Interviewer: The starting design is an antibody Fv against a bacterial tRNA-specific adenosine deaminase.

Target: MRASWDEYFMQIAEIVKTRSTCLRRQVGAVIVKDNRIITTGYNGAPSGLKHCTELGGCERERLGVPSGQRHELCRALHAEQNAIIQAAKLGISTDGGTIYITLQPCVICSKMLINAGIKRIVHKGEYPDELSQKILAEAEIEITVMPD

Starting design: VH: EVQLQESGPSLVKPSQTLSLTCSVTGDIVSKDIWSWIRKFPGNKLEYMGYIDQDGNTEYHPSLKSRISITRDTSKNQYYLQLNSVTTEDTATYYCASFVFEVWGAGTTVTVSS VL: DIVLTQSPATLSVTPGDSVSLSCRASQSVEILLHWYQQKSHESPRLLIKYSFLRASGIPSRFSGSGSGTDFTLSINSVETEDFGMYFCQQNFGGPFTFGGGTKLEIK

How does it sit?

Designer: Heavy-chain loops surround the target's W5, while light-chain loops cover its helical I12 and I15 and the strand from I37 to T40. Both chains reach target Y8. Numbering is sequential along each chain. All structures and binding changes here are computed, not measured, and each variant is compared with the reference, the best design so far.

Interviewer: Heavy-chain D52 hydrogen-bonds to and lies against target W5. How does D52Q compare with the reference?

Designer: It is predicted to bind far worse. The model cannot place the complex reliably, so new contacts are unknown. Perhaps only a short side chain fits beside the tryptophan.

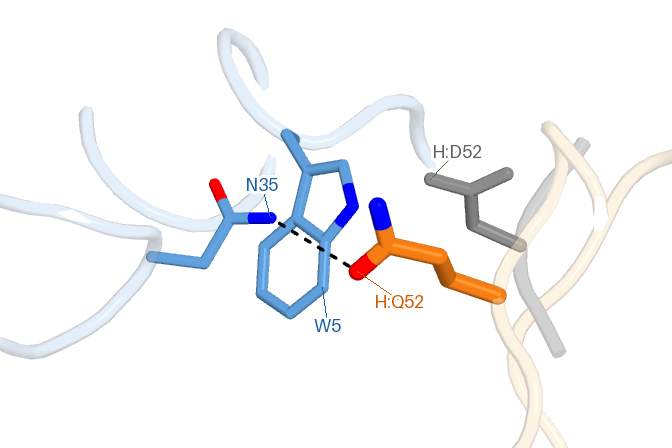
Heavy-chain D52Q near target W5 and N35, with the old side chain gray, the new one orange and target residues blue. Dashes in these pictures mark polar contacts in a single prediction; the text counts only contacts that most of the models share.

Interviewer: Light-chain E30 hydrogen-bonds to target T40 and its backbone, and light-chain G94 grazes target R36. True or false: E30I with G94P costs binding.

Designer: True, predicted binding falls. I30 only brushes T40, and P94 still grazes R36. Isoleucine's side chain cannot hydrogen-bond, a plausible cause, though proline may contribute.

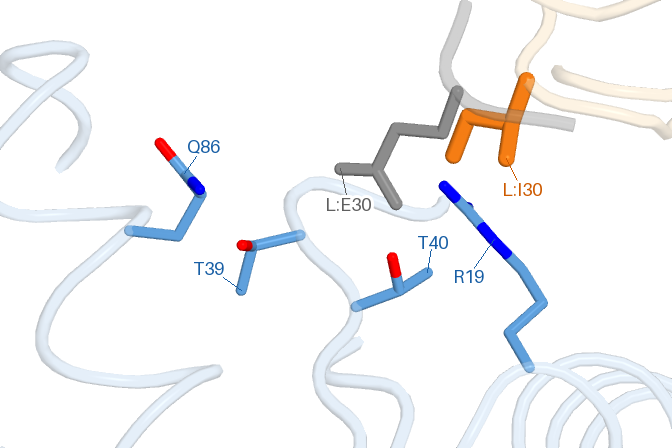
Light-chain E30I near target T39 and T40.

Interviewer: Light-chain N91 hydrogen-bonds to target Y8, while light-chain F96 has no lasting contact. Do N91E and F96W increase binding, decrease it or leave it unchanged?

Designer: They increase predicted binding, and both carry forward. E91 keeps the bond and also presses against Y8, which W96 skims. The tyrosine may be better enclosed, but neither mutation earns credit alone.

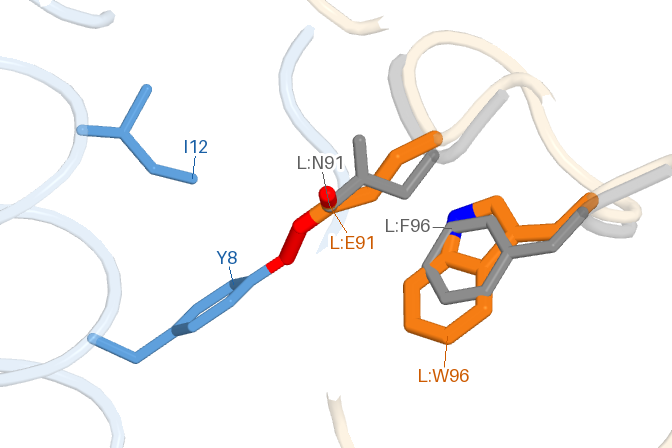
Light-chain N91E and F96W near target Y8 and I12.

Interviewer: Heavy-chain V99 rests on target Y8. Is V99S beneficial, detrimental or neutral?

Designer: Neutral in the prediction, so valine stays. Serine makes no persistent contact, suggesting that this bit of packing is dispensable.

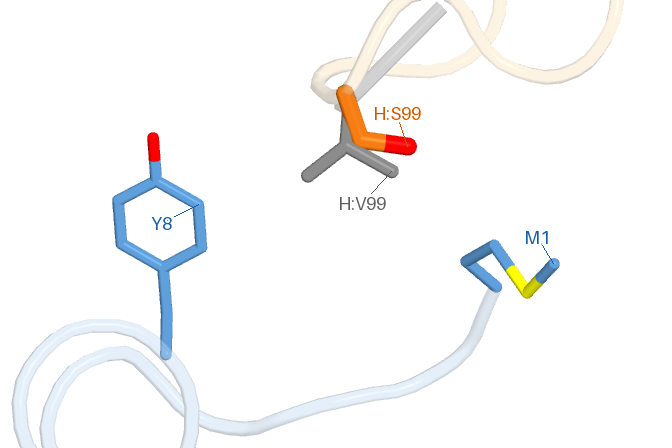
Heavy-chain V99S near target M1 and Y8.

Interviewer: Heavy-chain E58 forms a salt bridge with target R36. How does E58D compare?

Designer: It is predicted to bind better and becomes the reference. The bridge survives, and three light-chain contacts appear: Y50 hydrogen-bonds to target Y8, F92 meets target L90, and W96 leans on R36. The shorter acid may let the light chain settle more snugly.

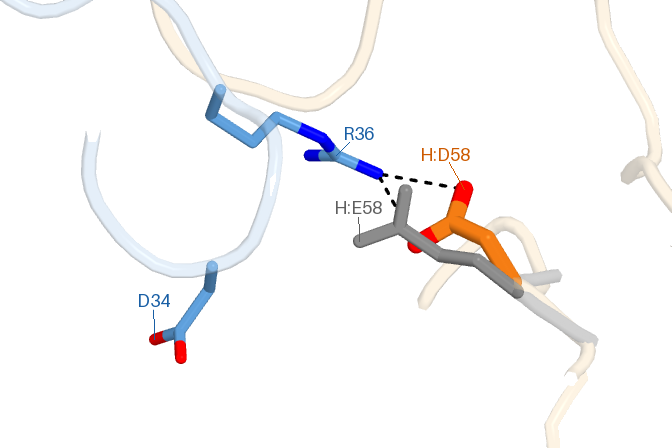
Heavy-chain E58D near target D34 and R36.

Interviewer: Heavy-chain D32 hardly reaches target R2. Would D32N cost binding?

Designer: No, predicted binding holds, and the reference stands. N32 only skims the target's first three residues, so this charge seems to matter little.

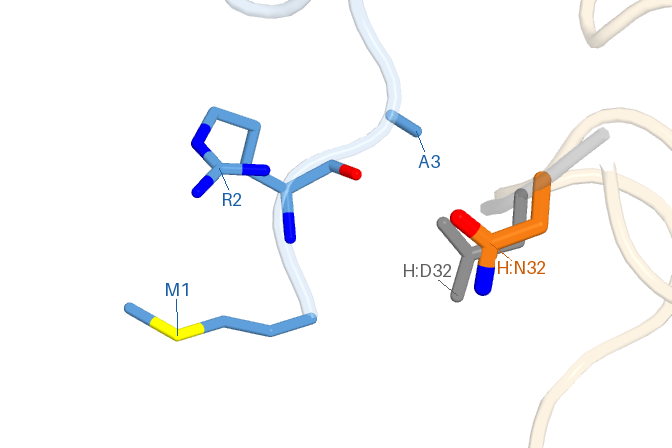
Heavy-chain D32N near target M1, R2 and A3.

Interviewer: Heavy-chain D27 has no stable contact, and light-chain F52 lies on target I15 and R19. Which way do D27S and F52R move binding?

Designer: Predicted binding decreases. S27 stays uninvolved, while R52 trades the packing for a hydrogen bond to target T18. A positive charge near R19 may be a poor substitute for the ring, although the mutations are not separated.

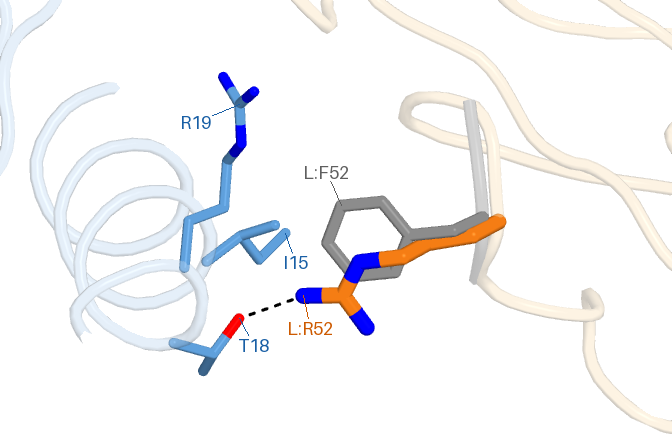
Light-chain F52R near target I15, T18 and R19.

Interviewer: Light-chain E91 hydrogen-bonds to target Y8, and light-chain W96 leans on target R36. How would you label reverting both, E91N and W96F?

Designer: Detrimental, by prediction. N91 still bonds to Y8, but F96 scarcely reaches R36, and light-chain Y50 loses its bond to Y8. This supports the earlier pair without separating its members.

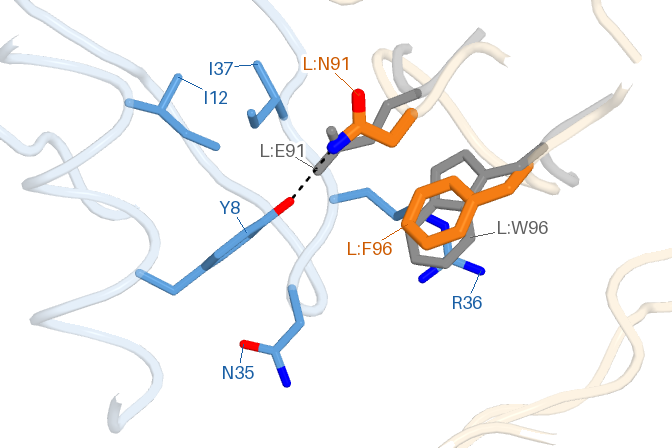
Light-chain E91N and W96F near target Y8 and R36.

Interviewer: Heavy-chain K31 brushes target M1 and R2. How does K31R compare when combined with light-chain E91N, again at the Y8 bond?

Designer: It is expected to bind worse. R31 has no lasting contact. N91 bonds to Y8, but light-chain Y50 again lets go, even with W96 present. That points toward position 91, without excluding K31R.

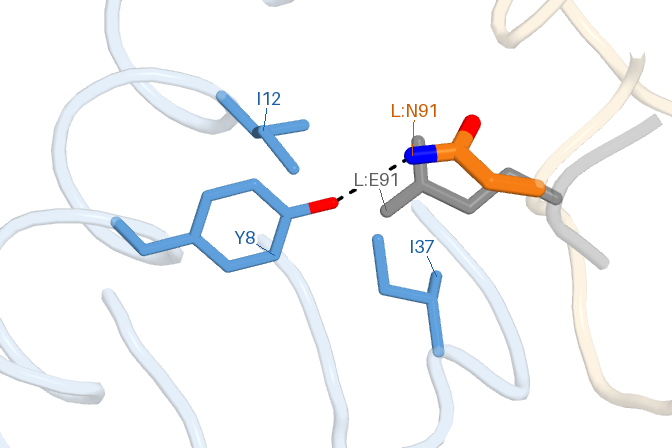
Light-chain E91N near target Y8, I12 and I37.

Interviewer: True or false: light-chain E91M alone, replacing that partner of target Y8, costs binding.

Designer: True, the model predicts a loss. Methionine makes only glancing contact, and both light-chain hydrogen bonds to Y8 disappear. So position 91 matters by itself. Since asparagine also bonds there, glutamate's advantage may lie in its charge combined with its reach.

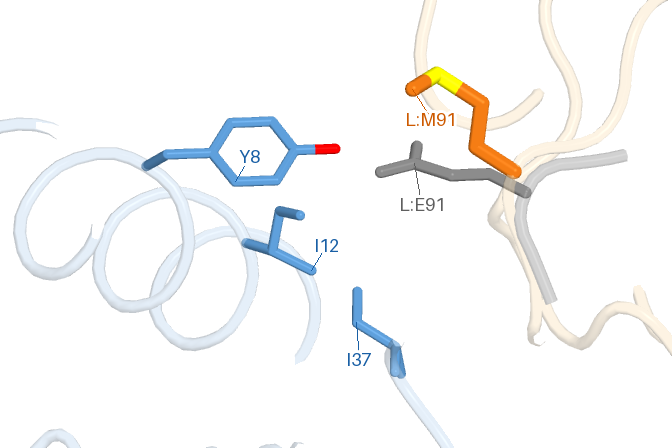
Light-chain E91M near target Y8, I12 and I37.

Interviewer: Light-chain G93 pairs backbone to backbone with target I37, and heavy-chain K31 grazes the target's N-terminus. What is the effect of G93E with K31W?

Designer: Decreased binding is predicted. E93 keeps the pairing and adds contact with target I38, while W31 skims target R2. The contacts don't explain the loss.

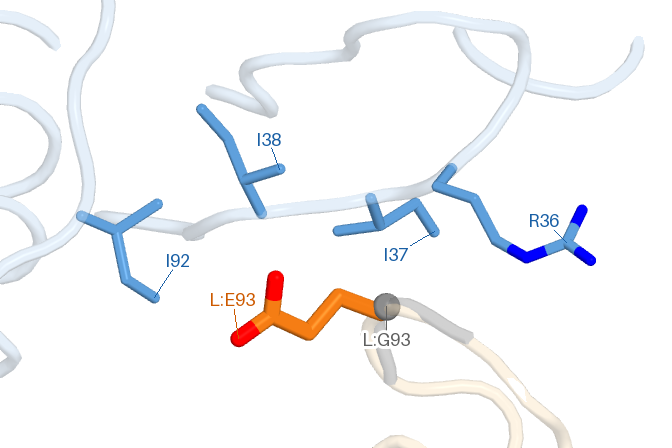
Light-chain G93E near target R36, I37 and I38.

Interviewer: Heavy-chain F98 sits against target W5 and Y8, and light-chain P95 just reaches target R36. Which label fits F98E with P95Y?

Designer: Detrimental, the model says. Y95 lies against R36 and hydrogen-bonds to it, but E98 leaves W5 and only brushes Y8. Light-chain W96 also loses its packing on R36. Swapping an aromatic ring for a charge beside two aromatics is a likely, though unisolated, cause.

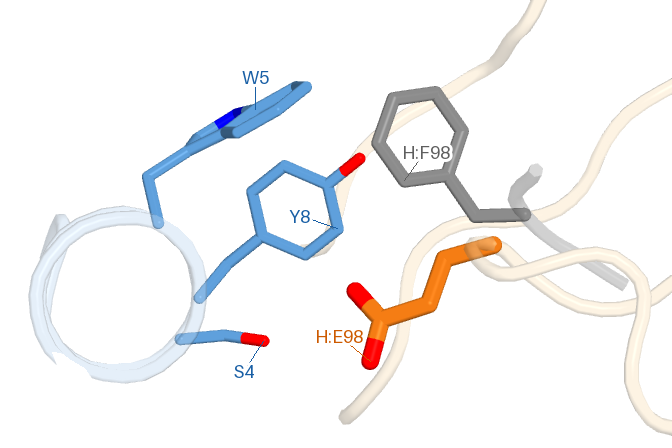
Heavy-chain F98E near target W5 and Y8.

Interviewer: Heavy-chain Y50 also rests on target W5. How does Y50M compare?

Designer: It is predicted to bind worse. Methionine still contacts W5, but in the light chain Y50 loses its bond to target Y8, and F92 leaves target L90. A rigid ring may hold the arrangement better than a flexible side chain.

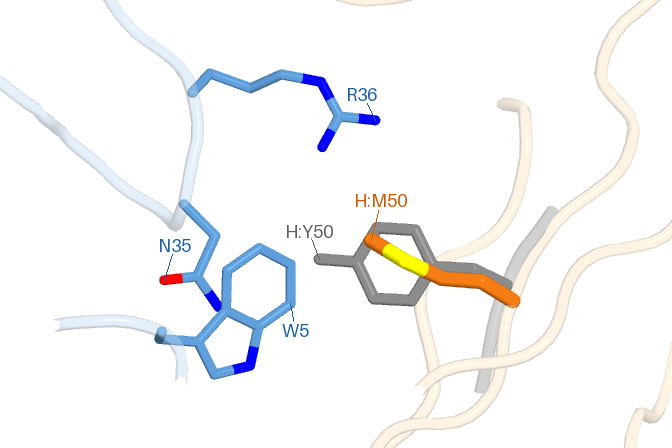
Heavy-chain Y50M near target W5, N35 and R36.

Interviewer: Light-chain E30 touches target T39 and bonds to both T40 and its backbone, while heavy-chain K31 brushes target M1 and R2. Would E30N with K31Q cost binding?

Designer: Yes, predicted binding drops. Q31 stays peripheral. N30 bonds to the T40 side chain but loses the backbone bond and T39. As with isoleucine, losing glutamate's double hold may matter, though both variants carry a second mutation.

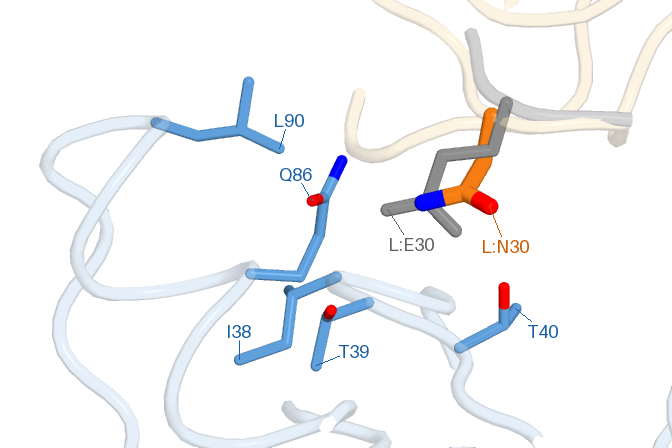
Light-chain E30N near target T39 and T40.

Interviewer: Light-chain L32 nestles against target I37. Does L32V raise binding, lower it or leave it alone?

Designer: It lowers predicted binding. Valine still touches I37, but light-chain F92 shifts from target L90 toward I37, and light-chain Y50 loses its bond to target Y8. The shorter side chain may let its neighbours slip.

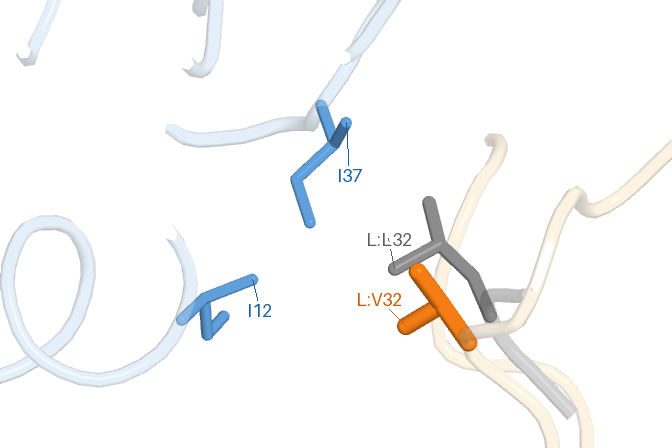
Light-chain L32V near target I12 and I37.

Interviewer: Light-chain F92 lies against target I38, L90 and I92, and heavy-chain D32 grazes target R2. What label suits F92L with D32E?

Designer: Beneficial in the prediction, and both are kept. L92 settles on target I37 and I38, while E32 merely brushes target A3. Light-chain I31 gains packing on target I15, and light-chain S67 bonds to target R19. Leucine may fit the strand's isoleucines better, but its share is not isolated.

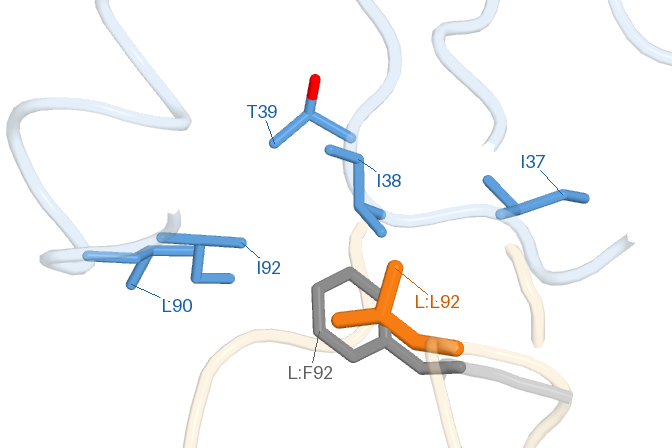
Light-chain F92L near target I37, I38, L90 and I92.

Interviewer: Which design is best overall?

Designer: That one, carrying heavy-chain D32E and E58D with light-chain N91E, F92L and F96W. Its interface is modelled with confidence, and it is predicted to bind far better than the start.

Final design: VH: EVQLQESGPSLVKPSQTLSLTCSVTGDIVSKEIWSWIRKFPGNKLEYMGYIDQDGNTDYHPSLKSRISITRDTSKNQYYLQLNSVTTEDTATYYCASFVFEVWGAGTTVTVSS VL: DIVLTQSPATLSVTPGDSVSLSCRASQSVEILLHWYQQKSHESPRLLIKYSFLRASGIPSRFSGSGSGTDFTLSINSVETEDFGMYFCQQELGGPWTFGGGTKLEIK

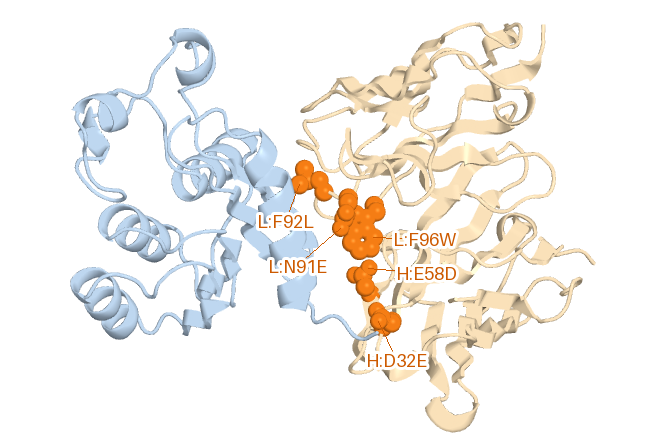
The final complex, with the target pale blue, the binder pale orange and side chains that differ from the start as orange spheres.

Interviewer: What does this target want from a binder?

Designer: Around target W5, the predictions favor short heavy-chain D52 and aromatic heavy-chain Y50 and F98. For target Y8, they favor hydrogen bonds from light-chain E91 and Y50, with light-chain W96 nearby, and for target R36, the short acid of heavy-chain D58.

Along the target strand, they favor light-chain leucines at 32 and 92, backbone pairing through G93, and E30 holding target T40. Hydrophobic light-chain I31, F52 and L53 cover target I15.

They argue against lengthening heavy-chain D52, shortening light-chain L32 or replacing light-chain E91. Less certainly, since those mutations come in pairs, avoid giving up light-chain E30 or exchanging interface rings for charges.